# Variants of a minibinder against ribosomal protein uS10

The target is uS10, a protein of the small ribosomal subunit, from Pyrobaculum neutrophilum. The binding site comprises a helix, a neighbouring β-strand and the loop that joins them, with hydrophobic side chains bordered by charged ones.

Target sequence: MSLASRRKVRIRLYGTNPTDVDQVAREIVDLAKKMGVQVRGPIPLPTRRLMVTVRRAPSGQGYHTFDHWEMRISKRLIDIEASERVLRRLMTIRVPDTVKIELQLI

The binder has 65 residues and meets this site with a short strand, two helices and adjoining loops.

Starting sequence: EPRVIINNNRGHSLESLMNFARILRQLRDEGLGGPDYTEEVIEILRRRAPQFSEEVFERARRILQ

Modelled complex:
Amino acid sequence: MSLASRRKVRIRLYGTNPTDVDQVAREIVDLAKKMGVQVRGPIPLPTRRLMVTVRRAPSGQGYHTFDHWEMRISKRLIDIEASERVLRRLMTIRVPDTVKIELQLI
Amino acid sequence: EPRVIINNNRGHSLESLMNFARILRQLRDEGLGGPDYTEEVIEILRRRAPQFSEEVFERARRILQ
Repeated sequence: MSLASRRKVRIRLYGTNPTDVDQVAREIVDLAKKMGVQVRGPIPLPTRRLMVTVRRAPSGQGYHTFDHWEMRISKRLIDIEASERVLRRLMTIRVPDTVKIELQLI
Repeated sequence: EPRVIINNNRGHSLESLMNFARILRQLRDEGLGGPDYTEEVIEILRRRAPQFSEEVFERARRILQ
């Protein structure tokens, strides 16, 4: 059996709603277990923080001050055994608008 | 290495569809493919990305074969 027979699909999940991200992660893990393939994760990755700076109202007091909004992107990592049948099933998963899935062979 | 982006329904890009086919072809070339499910794969892509023409799905088929 060659090293190529041990390929894995790395799945990265991103989203601004950690509940939605974790729910999709659970669905992927449950799918993999149902299909009898090896799965590792979900592994939480560092949350990405994006600063959005908004100037306060143009009129009135303090219009040189800013409101700072923070967007937090939750990230999870799942590695599963690579197979065509697994990839076909992954393409059928319903994904909330708040979640993005990225697949890559490793 | 090619990457496939899956987001909300019908949001797939052309590049993601082609990369999905390339990943499956790579698995087949490495001996990790199962039975030939090419037409089932194509039907899945049609349902996920109905905005594309049949020419796109024919291109994906050629990559898989």

All complexes described here are computed models, and every binding outcome is a prediction drawn from them rather than a measurement. Each mutant is built on and compared with the current lead, initially the starting design. Edited residues always belong to the binder.

## The helices and the loops beside them

Leu27Lys/Val41Phe alters both interface helices. Leu27, in the first, rests against target Ser83 and Leu105, while Val41, in the second, touches target Arg88. The mutant comes out far behind in the prediction and is set aside. No reliable bound arrangement emerges. Burying a charge at position 27 or crowding position 41 could be responsible, but this pair cannot separate the two.

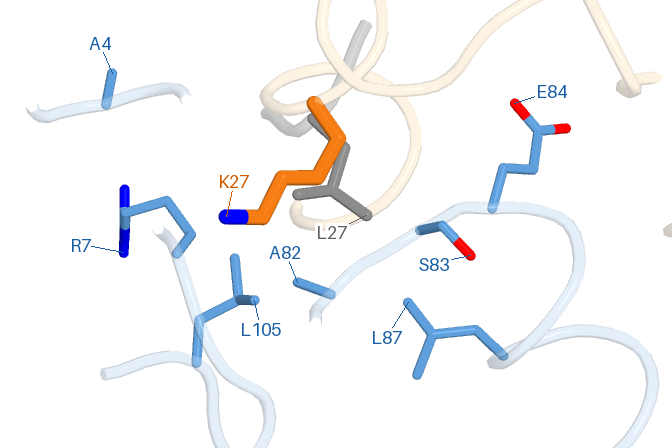
Leu27Lys is overlaid on the earlier pose near target Ser83, Leu87 and Leu105, with the old side chain gray, the new one orange and target residues blue. The close-ups each come from a single predicted structure, whose polar contacts are dashed; the discussion ignores those that don't recur across predictions.

Asn8Gly/Gly34Asp changes two loop residues at the margins of contact: Asn8 grazes target Val95 and Asp97, and Gly34 just reaches target Glu84. This mutant is predicted to bind far more tightly and becomes the current lead. Gly8 forms a backbone-to-backbone hydrogen bond with target Val99, and the Asp34 backbone bonds to target Glu84, although binder Ile6 loses its packing against target Leu103. Glycine's flexibility may let the strand pairing extend further, but neither edit can be credited alone.

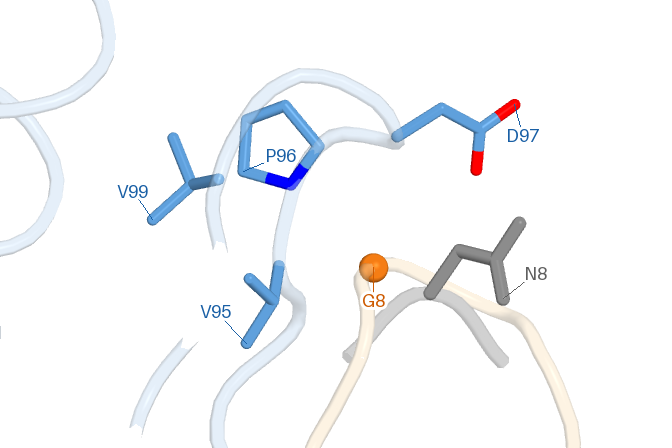
Asn8Gly is shown with target Val95, Pro96, Asp97 and Val99.

Gly8Ile/Arg28His replaces the glycine bonded to target Val99 and a first-helix arginine that forms a salt bridge with target Glu84. Predicted binding is much weaker, so the current lead stands. The model cannot place this binder with confidence. A β-branched residue may resist the backbone shape that glycine adopts, and the shorter, mostly neutral histidine is unlikely to preserve the salt bridge; either could contribute.

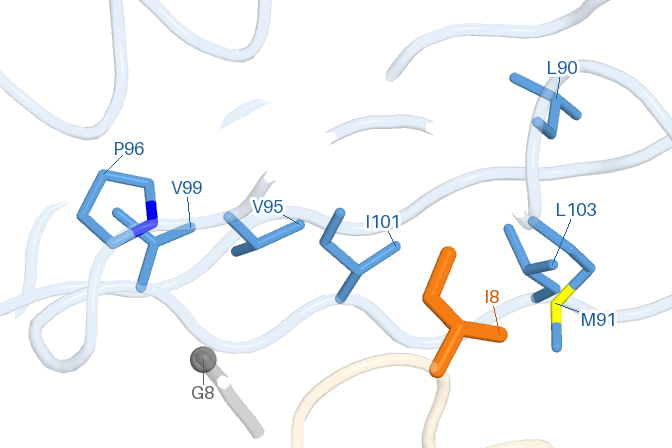
Gly8Ile is overlaid on the earlier pose near target Met91, Val95, Val99 and Ile101.

Leu27Gln changes a single first-helix residue, which in the current lead lies against target Ser83, Leu87 and Leu105. The edit is predicted to be very harmful and is dropped. There is no dependable complex from which to read new contacts. Because glutamine is close to leucine in size, the likely cause is a polar amide in a largely hydrophobic pocket.

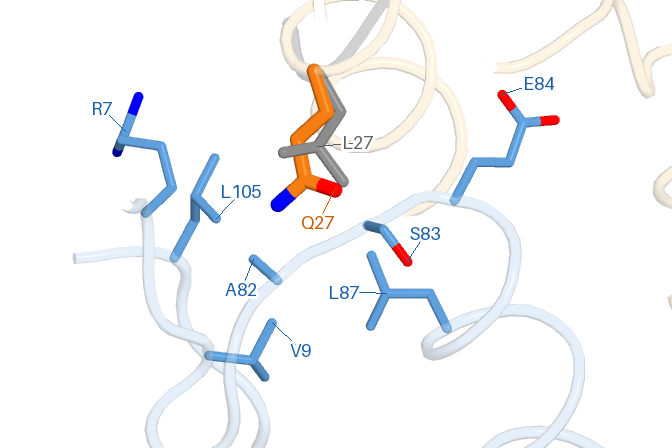
Leu27Gln is overlaid on the earlier pose among target Ser83, Leu87 and Leu105.

Gln26Val edits the adjacent helix position, where glutamine leans on target Leu105. The prediction is essentially unchanged, and the current lead is retained. Valine touches the same leucine, suggesting that this contact does not need the amide.

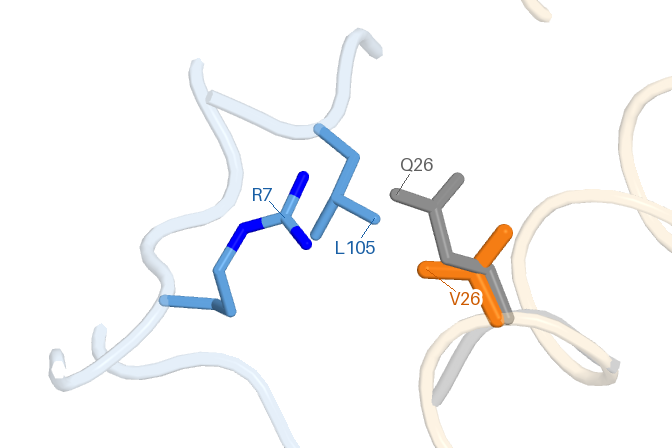
Gln26Val is shown with target Arg7 and Leu105.

## The strand pairing and the rim of the site

Asn9Gly lies in the loop after the binder strand, where the Asn9 backbone hydrogen-bonds to target Asp97. It is predicted to be harmless, but brings no gain and is not kept. Glycine makes the same bond, as expected of an interaction that uses only the binder's main chain.

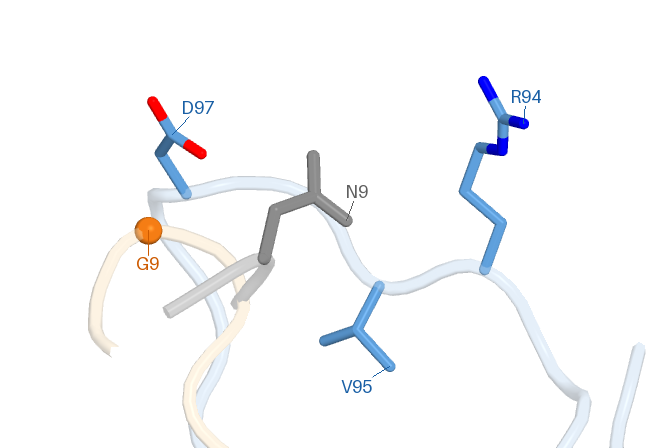
Asn9Gly appears beside target Arg94, Val95 and Asp97.

Asn7Ser shortens a strand residue that only brushes target Val99 and Lys100. The mutant comes out level in the prediction, and Asn7 stays. Serine is just as loosely engaged, which probably explains the tolerance. Elsewhere, binder Ile44 loses contact with target Thr92 at no evident cost.

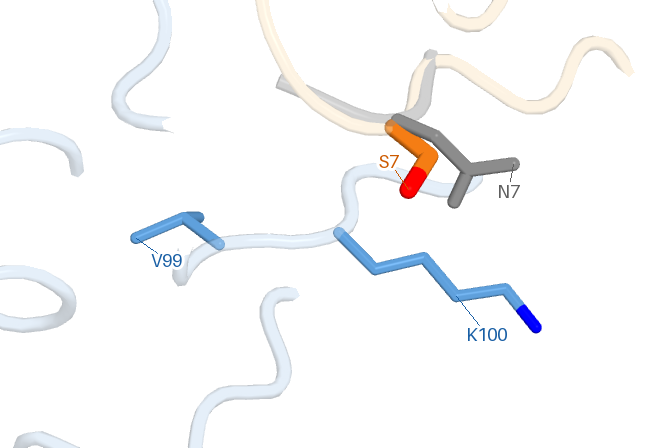
Asn7Ser is shown with target Val99 and Lys100.

Glu30Asp trims a first-helix residue that both packs against target Arg7 and forms a salt bridge with it. Predicted binding is about the same, and the edit is not carried forward. Aspartate keeps the salt bridge without the packing, while binder Leu27 gains contact with target Ala82. The flexible arginine seems able to meet either acid.

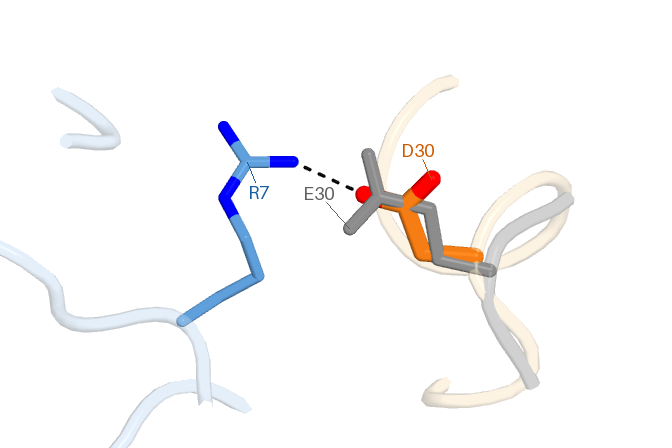
Glu30Asp appears next to target Arg7.

Gln26Glu puts a negative charge on the helix residue that touches target Leu105. This mutant comes out neither ahead nor behind in the prediction, leaving the current lead in place. Glu26 keeps the leucine contact and adds a salt bridge to target Arg7, and binder Ile5 gains packing against target Glu102. The new ion pair may do little more than repay the cost of displacing water from its charges.

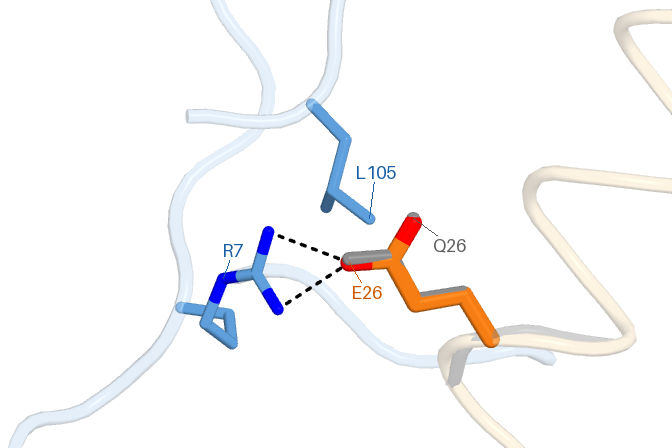
Gln26Glu is shown with target Arg7 and Leu105.

Ile6Leu/Asn7Asp changes consecutive strand residues. Ile6 pairs through its backbone with target Ile101, and Asn7 lies just within reach of target Val99 and Lys100. Together the edits are predicted to be harmless, and neither is adopted. Leu6 preserves the backbone bond and packs against target Met91 and Ile101, while Asp7 only grazes Val99. Binder Asp34 also gains packing with target Glu84 and a salt bridge with target Arg88. The contacts do not explain why these additions bring no benefit.

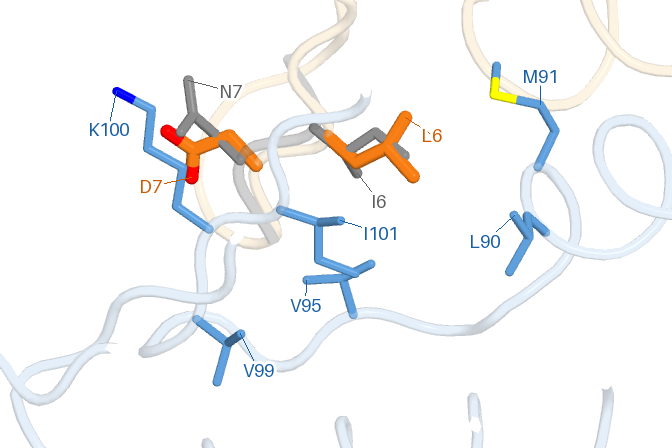
Ile6Leu/Asn7Asp is shown with target Met91, Val99, Lys100 and Ile101.

Val4Gln/Leu24Met combines a strand edit with a first-helix edit. Val4 packs against target Leu103 and pairs with its backbone, while Leu24 contacts target Glu84 and Leu87. The mutant is predicted to bind far more weakly and is discarded. Gln4 gives up both Leu103 interactions and hydrogen-bonds to target Tyr14. Binder Arg3 takes over the backbone pairing and loses its contacts with target Glu102 and Gln104, which binder Pro2 now touches. Met24 retains the leucine's partners and adds target Arg88. The strand appears to slip out of register, which points toward the loss of valine, though that edit is not tested alone.

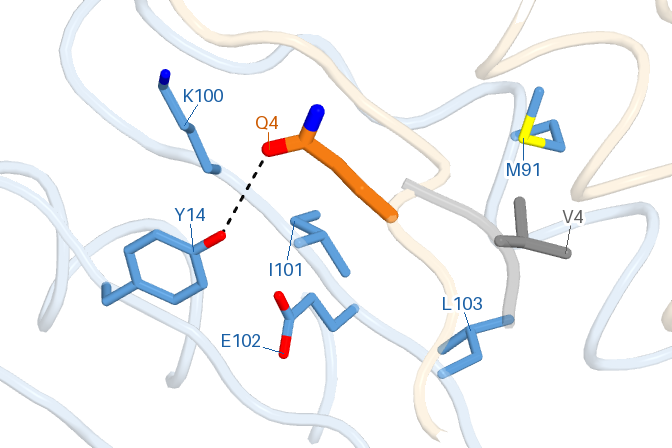
Val4Gln is shown with target Tyr14, Glu102 and Leu103.

Gln26Arg places a positive charge where glutamine rests on target Leu105. The prediction hardly moves, and Gln26 remains. Arginine makes only glancing contact with the leucine, and binder Glu40 no longer packs against target Arg88. With valine, glutamate and arginine all tolerated, position 26 probably contributes little.

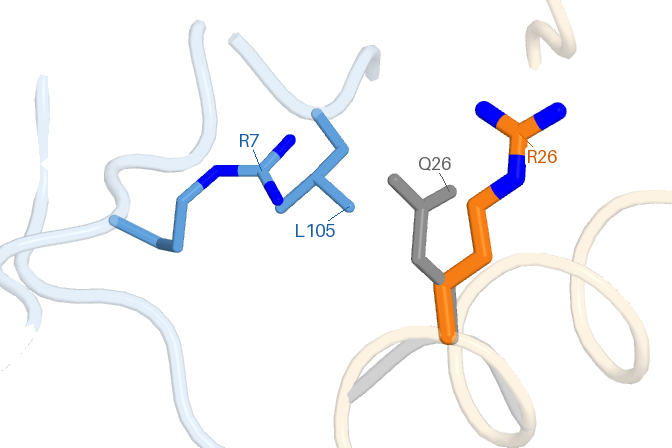
Gln26Arg appears beside target Arg7 and Leu105.

Arg3Ser removes a long side chain just before the binder strand, one that packs against target Glu102 and Gln104 and forms a salt bridge with the former. The edit is predicted to be harmless but is not retained. Serine only skims target Glu102, Leu103 and Gln104, while binder Asp34 gains packing with target Glu84 and a salt bridge with target Arg88. Either the arginine's contacts are worth little or these gains offset their loss.

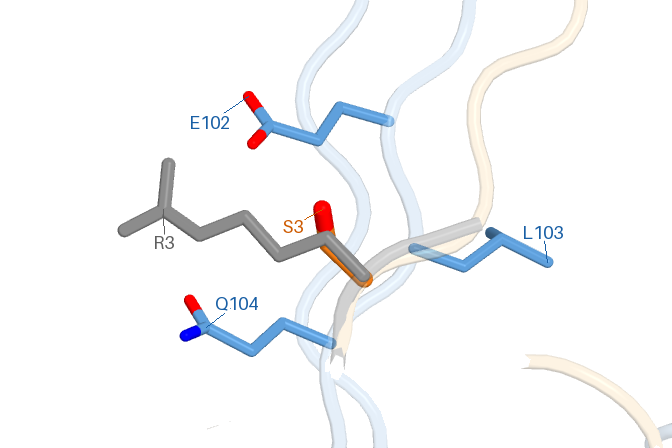
Arg3Ser is shown with target Glu102, Leu103 and Gln104.

## Around the target helix and Arg7

Leu27Phe introduces an aromatic ring where leucine meets target Ser83, Leu87 and Leu105. The mutant comes out behind in the prediction, so leucine is kept. Phenylalanine holds those contacts and also reaches target Arg7 and Ala82. Binder Leu32 gains contact with target Ser83, while binder Gln26 loses target Leu105. The ring may be too bulky for the helix to seat well, suggesting that shape matters here alongside hydrophobicity.

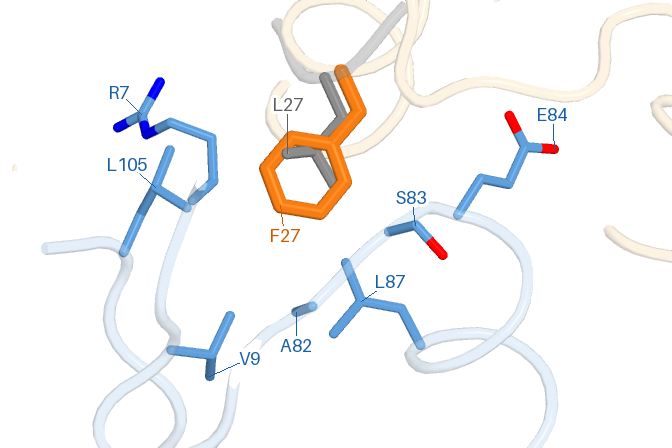
Leu27Phe is shown among target Arg7, Ala82, Ser83, Leu87 and Leu105.

Gly11Ile adds a branched side chain in the loop between the binder strand and first helix, where glycine has no consistent target contact. The edit is predicted to be helpful, and this mutant becomes the current lead. Ile11 itself only grazes target Met91. However, binder Asn9 now packs against target Val95 and hydrogen-bonds to its backbone, and binder Ile5 contacts target Glu102. Binder His12, Leu27 and Ile44 lose packing with target Met91, Leu87 and Thr92, respectively. The benefit may be indirect, through a stiffer or reshaped loop, but these mixed changes do not establish a cause.

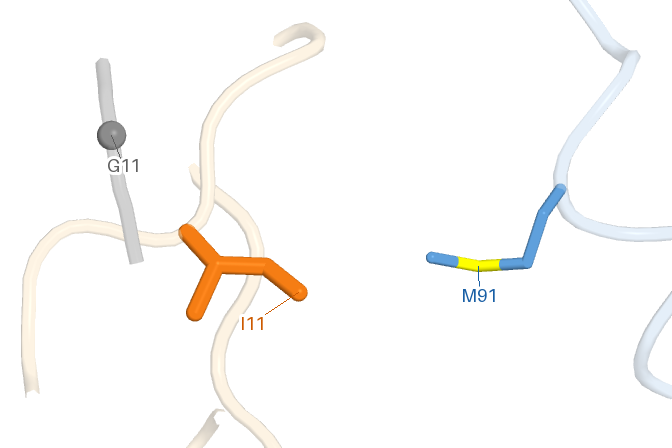
Gly11Ile is shown near target Met91, with the earlier binder overlaid on the new pose.

Glu30Met removes the charge from the helix residue that packs against and ion-pairs with target Arg7. Predicted binding is neither tighter nor weaker, and Glu30 stays. Methionine keeps the packing without the salt bridge, while binder Ile23, Leu32 and Asp34 lose packing with target Leu105, Arg7 and Glu84, respectively. Taken with Glu30Asp, this suggests that neither the charge nor the length of glutamate is essential.

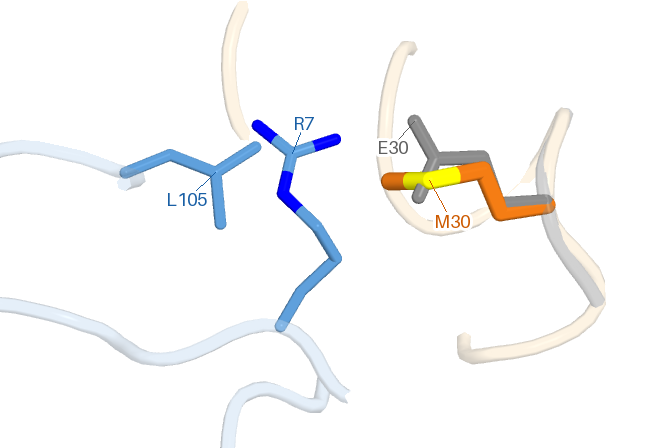
Glu30Met appears with target Arg7 and Leu105.

Asn9Ser/Tyr37Ser shrinks two loop residues. Asn9 touches target Val95 and bonds to its backbone, and Tyr37 lies against target Arg88. The pair comes out even in the prediction and is not taken up. Ser9 has only faint contact with target Val95 and Asp97, whereas Ser37 still packs against Arg88 and hydrogen-bonds to both it and target Glu84. A loss in one loop may balance a gain in the other, or both may be minor.

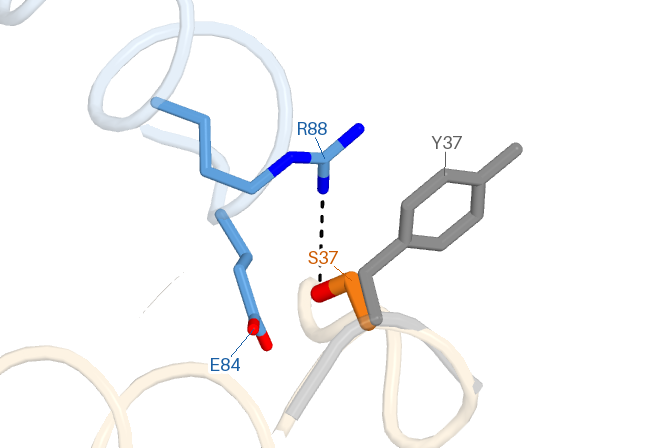
Tyr37Ser is shown with target Glu84 and Arg88.

## The interface as a whole

The best design of the series carries Asn8Gly/Gly11Ile/Gly34Asp. It comes out far ahead of the starting design in the prediction, and its interface is modelled with confidence.

Final sequence: EPRVIINGNRIHSLESLMNFARILRQLRDEGLGDPDYTEEVIEILRRRAPQFSEEVFERARRILQ

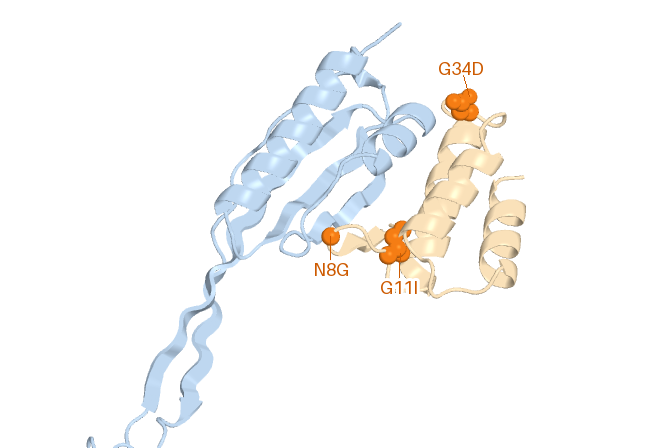
The final complex is shown with the target pale blue, the binder pale orange and the side chains that differ from the start as orange spheres.

The predictions favor a binder that pairs with the target strand and covers the hydrophobic surface beside it. Binder Val4, Ile6 and Gly8 make backbone bonds to target Leu103, Ile101 and Val99. Binder Phe20, Ile23, Leu24, Leu27 and Ile44 together cover target Leu87, Met91 and Leu105. The clearest side-chain preference is at position 27, where leucine is favored over a larger ring and strongly favored over a polar amide.

In the binder loops, the predictions favor isoleucine at position 11 and the combination of glycine at 8 with aspartate at 34. Around the target helix, binder Arg28 and Asp34 pair with target Glu84 and Arg88, and binder Arg48, which is never varied, bonds to the backbone of target Met91 and Ile93. Binder positions 3, 7, 9, 26, 30 and 37 tolerate the replacements tried, and extra salt bridges at the rim bring no predicted gain. The changes to avoid are polarity or added bulk at position 27 and, on the evidence of paired edits only, Val4Gln/Leu24Met and Gly8Ile/Arg28His, each of which alters one end of the strand pairing along with a first-helix contact.